# Designing a minibinder, one candidate at a time

The target is the IrrE N-terminal-like domain-containing protein from Eubacteriales.

Target sequence: MTTVNILGTEYKVIREPFADADTDGYCDYTSREIRIRDDNVNEVGDFDELMRKQLRHEIIHAFLAESGLQANFEHYKQFGHEETIIDWIAIQFPKMIKAFQSVNAI

Starting minibinder: GKGPELSPEEKKAIIAFFPALRDFFEEEGERNRDEEGIKAARRVLKKAMLAILEGRGFDVSELEKYDSDNLDEFQEAILELLNQ

In silico complex, binder last:
């Protein structure tokens, strides 16, 4: 079972076929699950790289959720206080890198 | 002057981090049709990368001059800085 640690919370990483050809992955932070498509129904040339990109995307969502920032991000507002988000990115950088590396997303 | 010494692993990490965050912010902004949010995200990402590099001892004064609306040139400049 593959997991990734997001600021002390373990998320399961689940690779599976998706019925919707337009969906490549999602993060459900209420159940602590990241799901990534594993079937190349759109015949993408470098499918492995596309899925690594999608996994990075969902890990970033998980970091936002575990930092308490997901609701602010989801409401389509400009960043409320830009210095807060700047600092957040800079502080989370080494942790995000470790998370990406732990599941071969980079 | 000479820049700080970074391990190859840390250089690779900084090089990989920028496009991961850029892809995220641009994809989310496009999904939400939020052009002002995309501009703000690019500005925020540039400043965060400057903070990361400056915190590791780099002189970021040349990087500060790049327009946050053109992150391709900014990314190339990061690569040049890390290869000094």
């Amino acid at each position: 079972m593959t997991t990734v640690n997001i600021l002390g919370t373990e998320y399961k990483v689940i690779r599976e076929p998706f019925a919707d050809a337009d969906t490549d992955g999602y993060c459900d932070y209420t159940s602590r699950e990241i799901r990534i498509r594993d079937d190349n129904v759109n015949e993408v040339g470098d499918f492995d790289e596309l899925m690594r990109k999608q996994l990075r995307h969902e890990i970033i969502h998980a970091f936002l959720a575990e930092s308490g920032l997901q609701a602010n991000f989801e409401h389509y507002k400009q960043f409320g206080h830009e210095e807060t988000i700047i600092d957040w990115i800079a502080i989370q950088f080494p942790k995000m890198i470790k998370a990406f590396q732990s599941v071969n997303a980079i | 002057g000479k820049g700080p010494e970074l391990s190859p692993e840390e250089k690779k990490a900084i090089i990989a981090f920028f496009p991961a965050l850029r892809d995220f912010f641009e994809e989310e902004g496009e999904r939400n049709r939020d052009e002002e949010g995309i501009k703000a995200a690019r500005r925020v990402l540039k400043k965060a990368m400057l903070a990361i590099l400056e915190g590791r001892g780099f002189d970021v004064s040349e990087l500060e001059k790049y327009d946050s609306d053109n992150l391709d040139e900014f990314q190339e400049a990061i690569l040049e800085l890390l290869n000094q």

All structures here are computed, and the effects on binding are estimates that no experiment has tested.

## 1. F25V/N32Y

Is F25V/N32Y predicted to weaken or strengthen the starting binder's association with the target? To weaken it greatly, so the starting design remains the running best.

In binder helix 1, F25 rests against target F73, F79 and I89, whereas the smaller valine reaches only F79. Tyrosine at 32 gives up asparagine's contact with target Y76 and merely grazes K77. Lost hydrophobic packing is a plausible cause, though either replacement could be responsible.

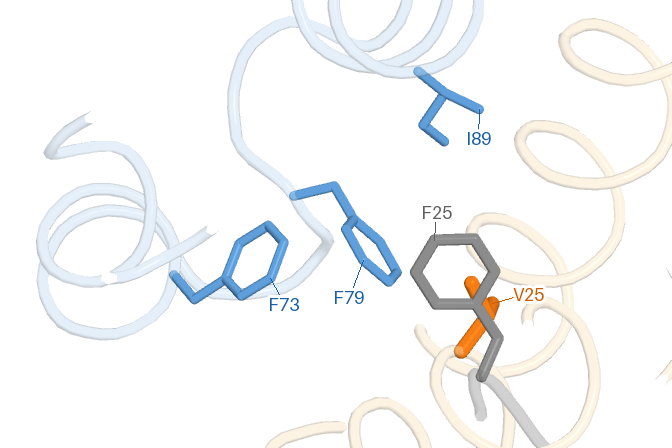
F25V, with the old side chain in gray, the new one in orange, and target F73, F79 and I89 in blue. Here and below, any dashes link polar atoms that lie close in one sampled model; only those that persist from model to model count as bonds in the text.

## 2. A20I/N32R

How would you characterise the outcome of A20I/N32R? Predicted binding improves, and this candidate becomes the running best, carrying both replacements forward.

I20 meets target R56 and F100 as alanine does, but has more nonpolar surface. R32 trades the contact with target Y76 for F73, E74 and F79, and hydrogen-bonds to the F73 backbone. Binder R31 also gains a salt bridge to target E74. Fuller packing and new polar links may both help, but their shares cannot be separated.

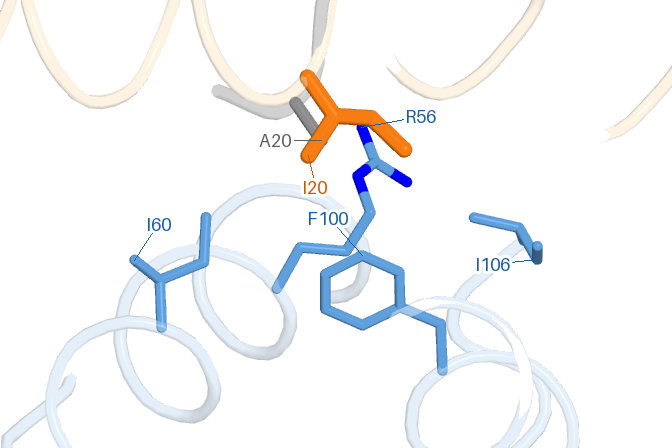
A20I beside target R56, I60, F100 and I106.

## 3. E28K

Is E28K predicted to improve on the running best? No, it is a step backward, and E28 stays.

From helix 1, E28 hydrogen-bonds to target H57 and H61, while lying near the like-charged E74. Lysine removes that repulsion but leaves the histidines for the backbone of target F73 and Y76. The salt bridges of binder E27 and R31 also vanish. The histidine bonds seem to be worth the awkward charge.

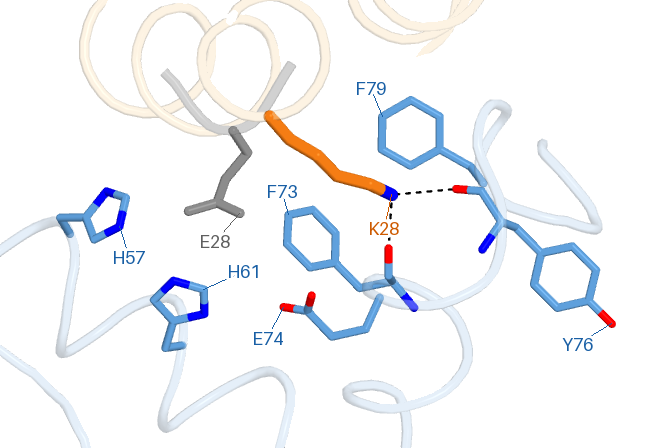
E28K among target H57, H61, F73, E74 and Y76.

## 4. F17K

Should we expect tighter or looser binding after F17K? Much looser, so the candidate is dropped.

F17, in helix 1, nestles among target I89, F93, M96 and I97. With lysine there, the binder cannot be placed reliably, leaving its new contacts unknown. Burying a charge in such an oily patch is probably costly.

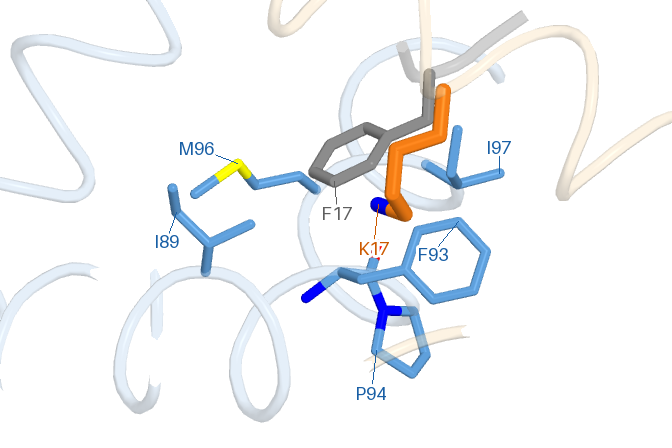
F17K laid onto the earlier design's pose, with target I89, F93, M96 and I97.

## 5. I20E

What's the likely effect of I20E? A large loss in predicted binding, so I20 is kept.

Isoleucine touches target R56 and F100. Glutamate forms a salt bridge with that arginine and meets target K53, but leaves F100. Binder E27 also loses its polar links to target K53 and H57. Charge pairing apparently cannot make up for nonpolar contact at this position.

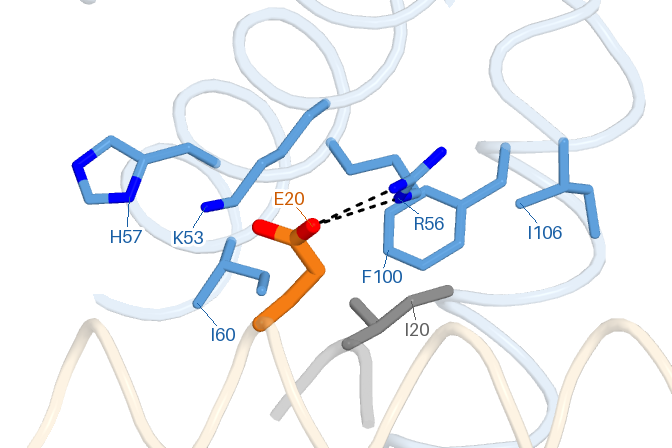
I20E near target K53, R56, H57 and F100.

## 6. A41W

Is it correct to say that A41W outperforms the running best in modelled binding? No, the two are on par, and A41 remains.

This helix 2 alanine touches target F79, and tryptophan extends to F73, Y76 and I85 as well. Meanwhile, binder F25, E28 and R32 all lose contact with target F79. The big ring may simply redistribute the packing.

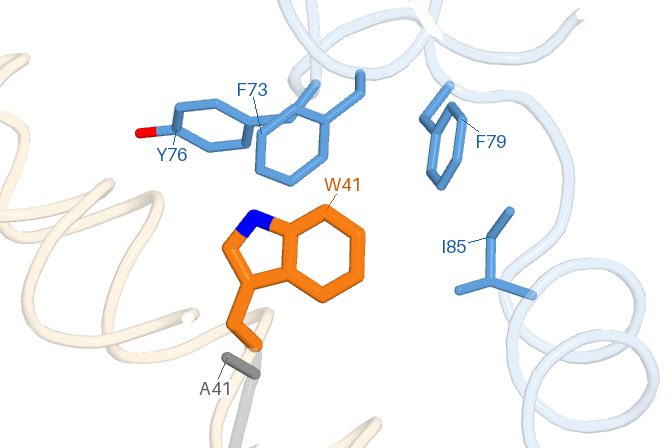
A41W with target F73, Y76, F79 and I85.

## 7. F24W/K47E

Does F24W/K47E weaken or strengthen the computed association? It weakens it sharply, and neither replacement is kept.

In helix 1, F24 lies against target H57, I60, H61, L64 and F73. Tryptophan swaps F73 for F79, and binder F25 loses target F73 too. In helix 2, E47 retains lysine's contact with target I86 but reverses the charge. Disturbed aromatic packing, the added acid, or both could explain the loss.

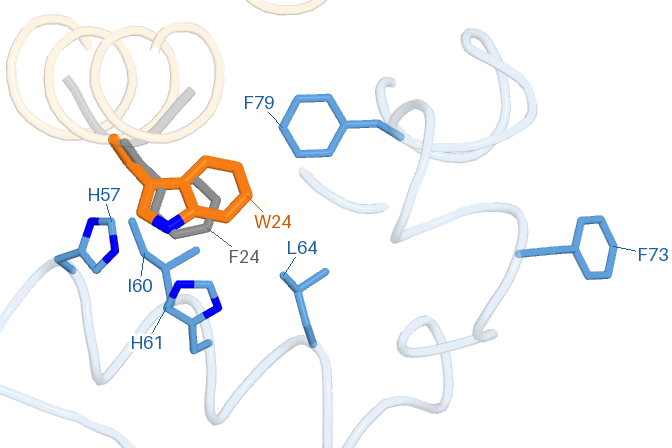
F24W amid target H57, I60, H61, L64, F73 and F79.

## 8. L21S/E27M

How is the outcome of L21S/E27M best described? As impaired predicted binding, which leaves the running best in place.

Both sites are in helix 1. L21 leans on target I60 and I89, while the small, polar serine finds no lasting partner. Methionine at 27 stays against target H57 but lacks glutamate's hydrogen bond to it and salt bridge to K53. This candidate alone cannot tell us which loss matters.

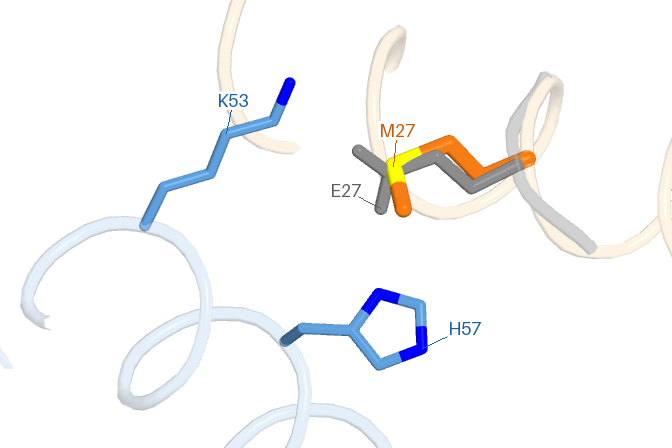
E27M beside target K53 and H57.

## 9. E27L

Would you expect E27L to improve on the running best? The prediction says no: they are roughly equal, and E27 stays.

Like methionine, leucine touches target H57 while giving up the hydrogen bond and the salt bridge to K53. Those links therefore look dispensable, which points to L21S as the likelier source of the previous loss.

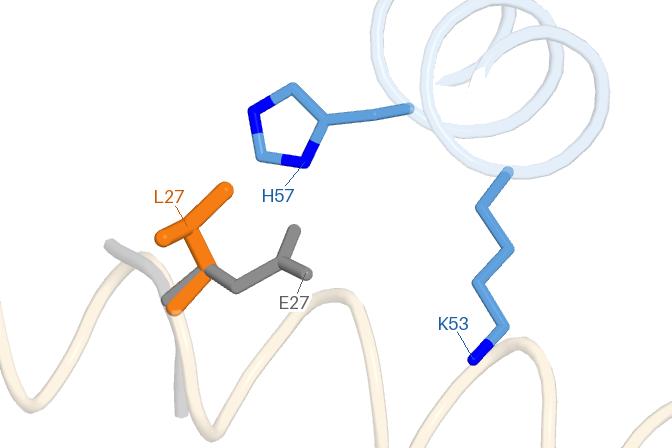
E27L with target K53 and H57.

## 10. E27D

Is modelled binding tighter or looser after E27D? Neither, really, so the replacement is not adopted.

The shorter acid keeps the salt bridge to target K53 but no longer reaches H57. Elsewhere, binder K47 gains a salt bridge to target E82. Position 27 appears to tolerate quite different side chains.

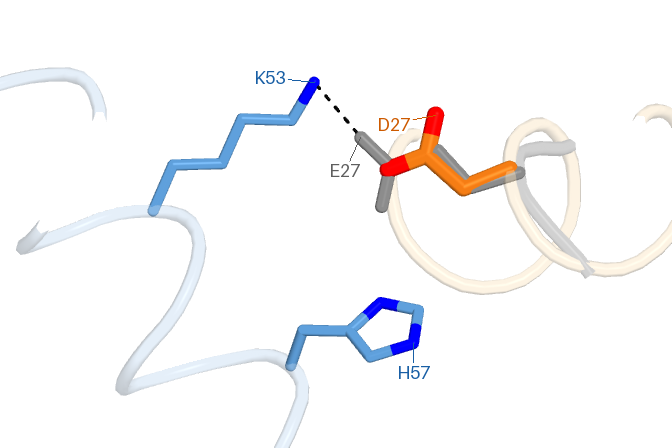
E27D near target K53 and H57.

## 11. A40S

What is A40S likely to do? It makes no real change in predicted binding, and A40 remains.

Serine preserves this helix 2 position's contact with target Q78, and its hydroxyl hydrogen-bonds to target E82. Binder E36 also settles against target Q78. The new bond may do little more than replace bonds to water.

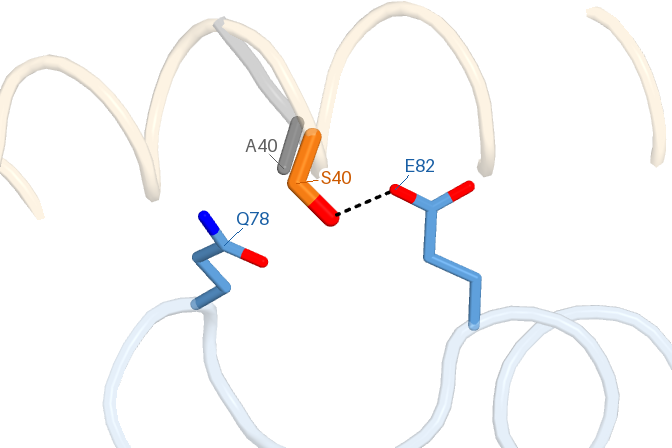
A40S alongside target Q78 and E82.

## 12. F25I/A48P

Is it fair to say that F25I/A48P outperforms the running best? No, it is predicted to underperform badly and is discarded.

Isoleucine at 25, like valine, holds target F79 but loses F73 and I89. Proline at 48 keeps alanine's contacts with target I86 and I89, yet cannot donate the backbone hydrogen bond that helix 2 would normally use. Thinner packing and a strained helix are both plausible causes.

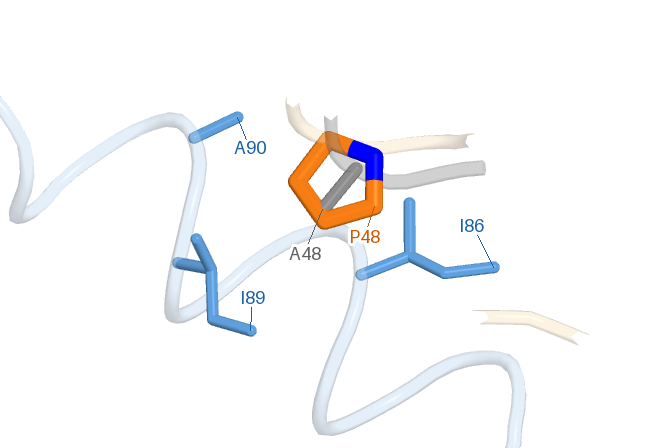
A48P beside target I86, I89 and A90.

## 13. F24L/E36A

Is F24L/E36A expected to weaken or strengthen the binder's hold on the target? To weaken it severely, so the running best stands.

No dependable arrangement of the complex emerges, leaving only the old contacts to guide us. F24 sits among target H57, I60, H61, L64 and F73, whereas E36 in helix 2 only brushes Q78. Removing the ring is the stronger suspect, although it is not tested alone.

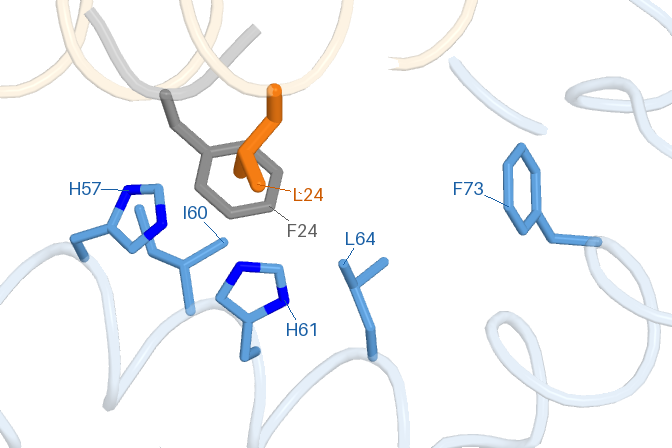
F24L with target H57, I60, H61, L64 and F73.

## 14. F25W/A48Y

How would you characterise binding after F25W/A48Y? It is predicted to be heavily impaired, and both replacements are dropped.

In the running best, F25 contacts target F73, F79 and I89, and A48 contacts I86 and I89. Enlarging both may overcrowd the space around their shared partner. The candidate's placement is too uncertain to confirm this.

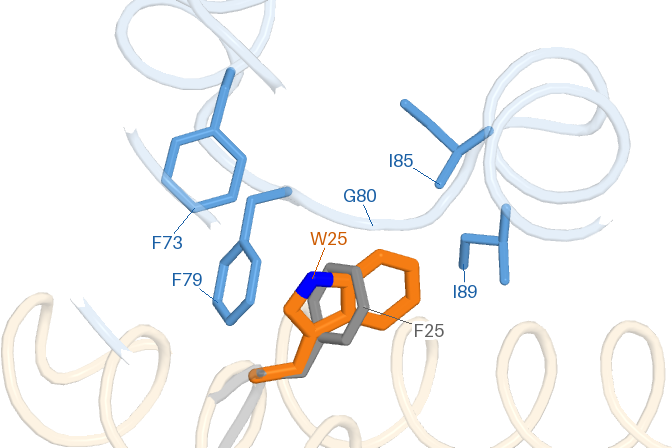
F25W among target F73, F79, I85 and I89.

## 15. K47Y

Can you tell whether K47Y is predicted to be an improvement? It is not: it comes out roughly equal, and K47 stays.

Tyrosine lies against target I86 just as lysine does, and no other contacts shift. Either a ring or lysine's hydrocarbon stem seems adequate here, suggesting that the positive charge is optional.

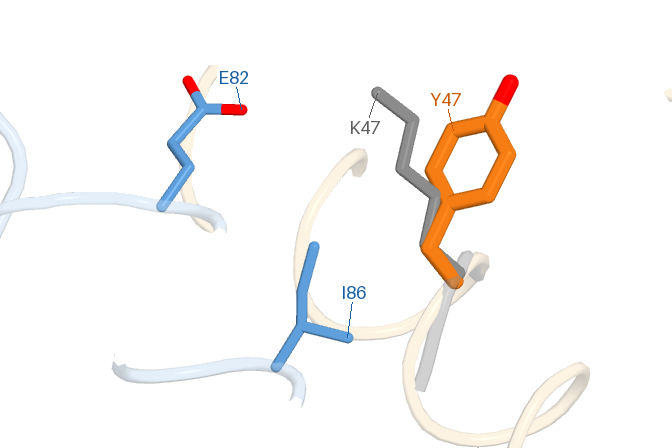
K47Y near target E82 and I86.

## 16. D34E/A40L

Is predicted binding tighter or looser after D34E/A40L? Far looser, so neither replacement goes forward.

In the binder's loop, residue 34 shifts its faint contact from target Q78 to K77. Leucine at 40 keeps target Q78 and adds F79, but binder V44 and A48 both lose target I86. The added bulk may nudge helix 2 out of place, though D34E could also contribute.

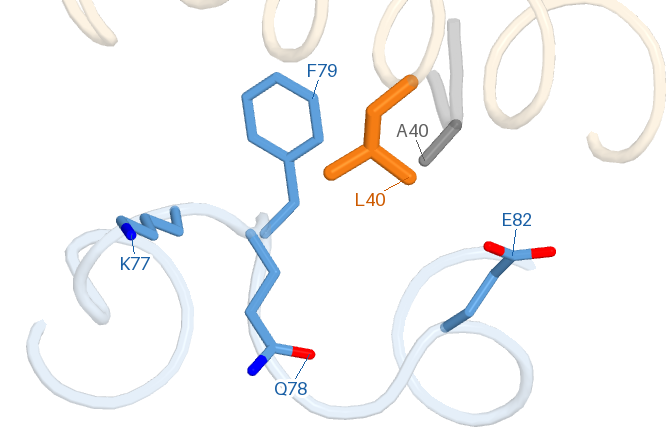
A40L with target K77, Q78, F79 and E82.

## 17. G37A

What's the likely effect of G37A? A gain in predicted binding, making this candidate the running best.

Glycine only skims target Q78 and F79, and alanine touches these and K77 just as lightly, so direct contact explains little. Alanine favors helices and may steady helix 2. Elsewhere, binder F17 gains target F100 and binder R32 hydrogen-bonds to the target K77 backbone, while binder F24 and R32 shed some packing.

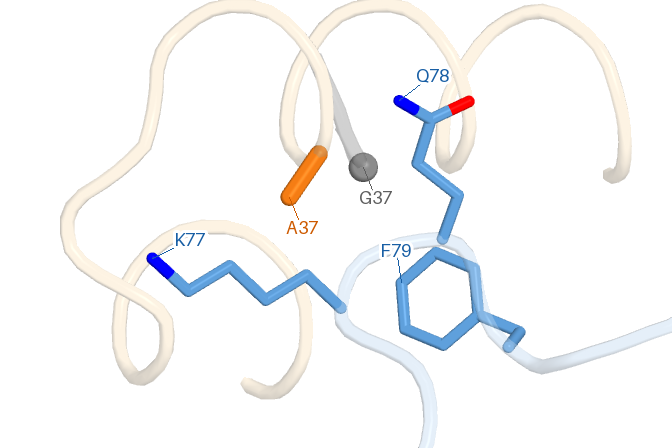
G37A beside target K77, Q78 and F79.

## What this target wants from a binder

The best design overall carries A20I/N32R/G37A: GKGPELSPEEKKAIIAFFPILRDFFEEEGERRRDEEAIKAARRVLKKAMLAILEGRGFDVSELEKYDSDNLDEFQEAILELLNQ

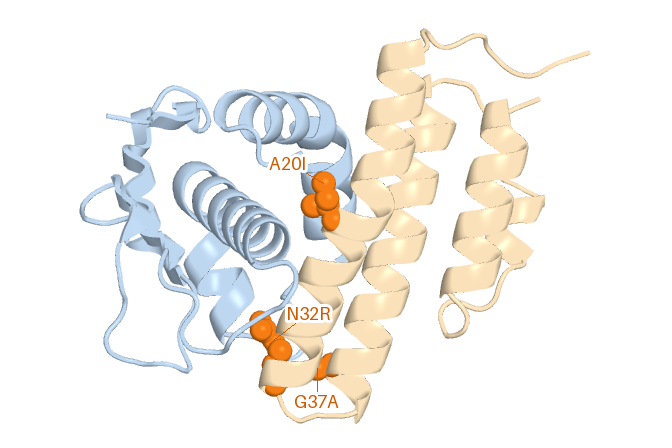
The final complex, with the target in pale blue, the binder in pale orange and the A20I/N32R/G37A side chains as orange spheres.

The predictions favor a hydrophobic face on binder helix 1. F17 covers the target patch around F93 and I97, I20 meets target R56 and F100, and L21 reaches target I89. F24 sits by target I60 and the neighboring histidines, while F25 spans target F73, F79 and I89. Charged or polar replacements at 17, 20 and 21 look best avoided. Phenylalanine is the safest choice at 24 and 25, where both smaller and larger residues fare poorly, though always alongside a second replacement.

Around that face, the predictions favor glutamate at 28 to hydrogen-bond with target H57 and H61. Arginine at 32, which arrives together with I20, reaches the target backbone. Binder positions 27 and 47 are more forgiving.

On helix 2, the favored design has alanine at 37, 40, 41 and 48. Serine at 40 and tryptophan at 41 add contacts without improving predicted binding. Leucine at 40 and proline or tyrosine at 48 appear only in paired candidates that fare much worse, so small, helix-friendly side chains are the prudent choice there.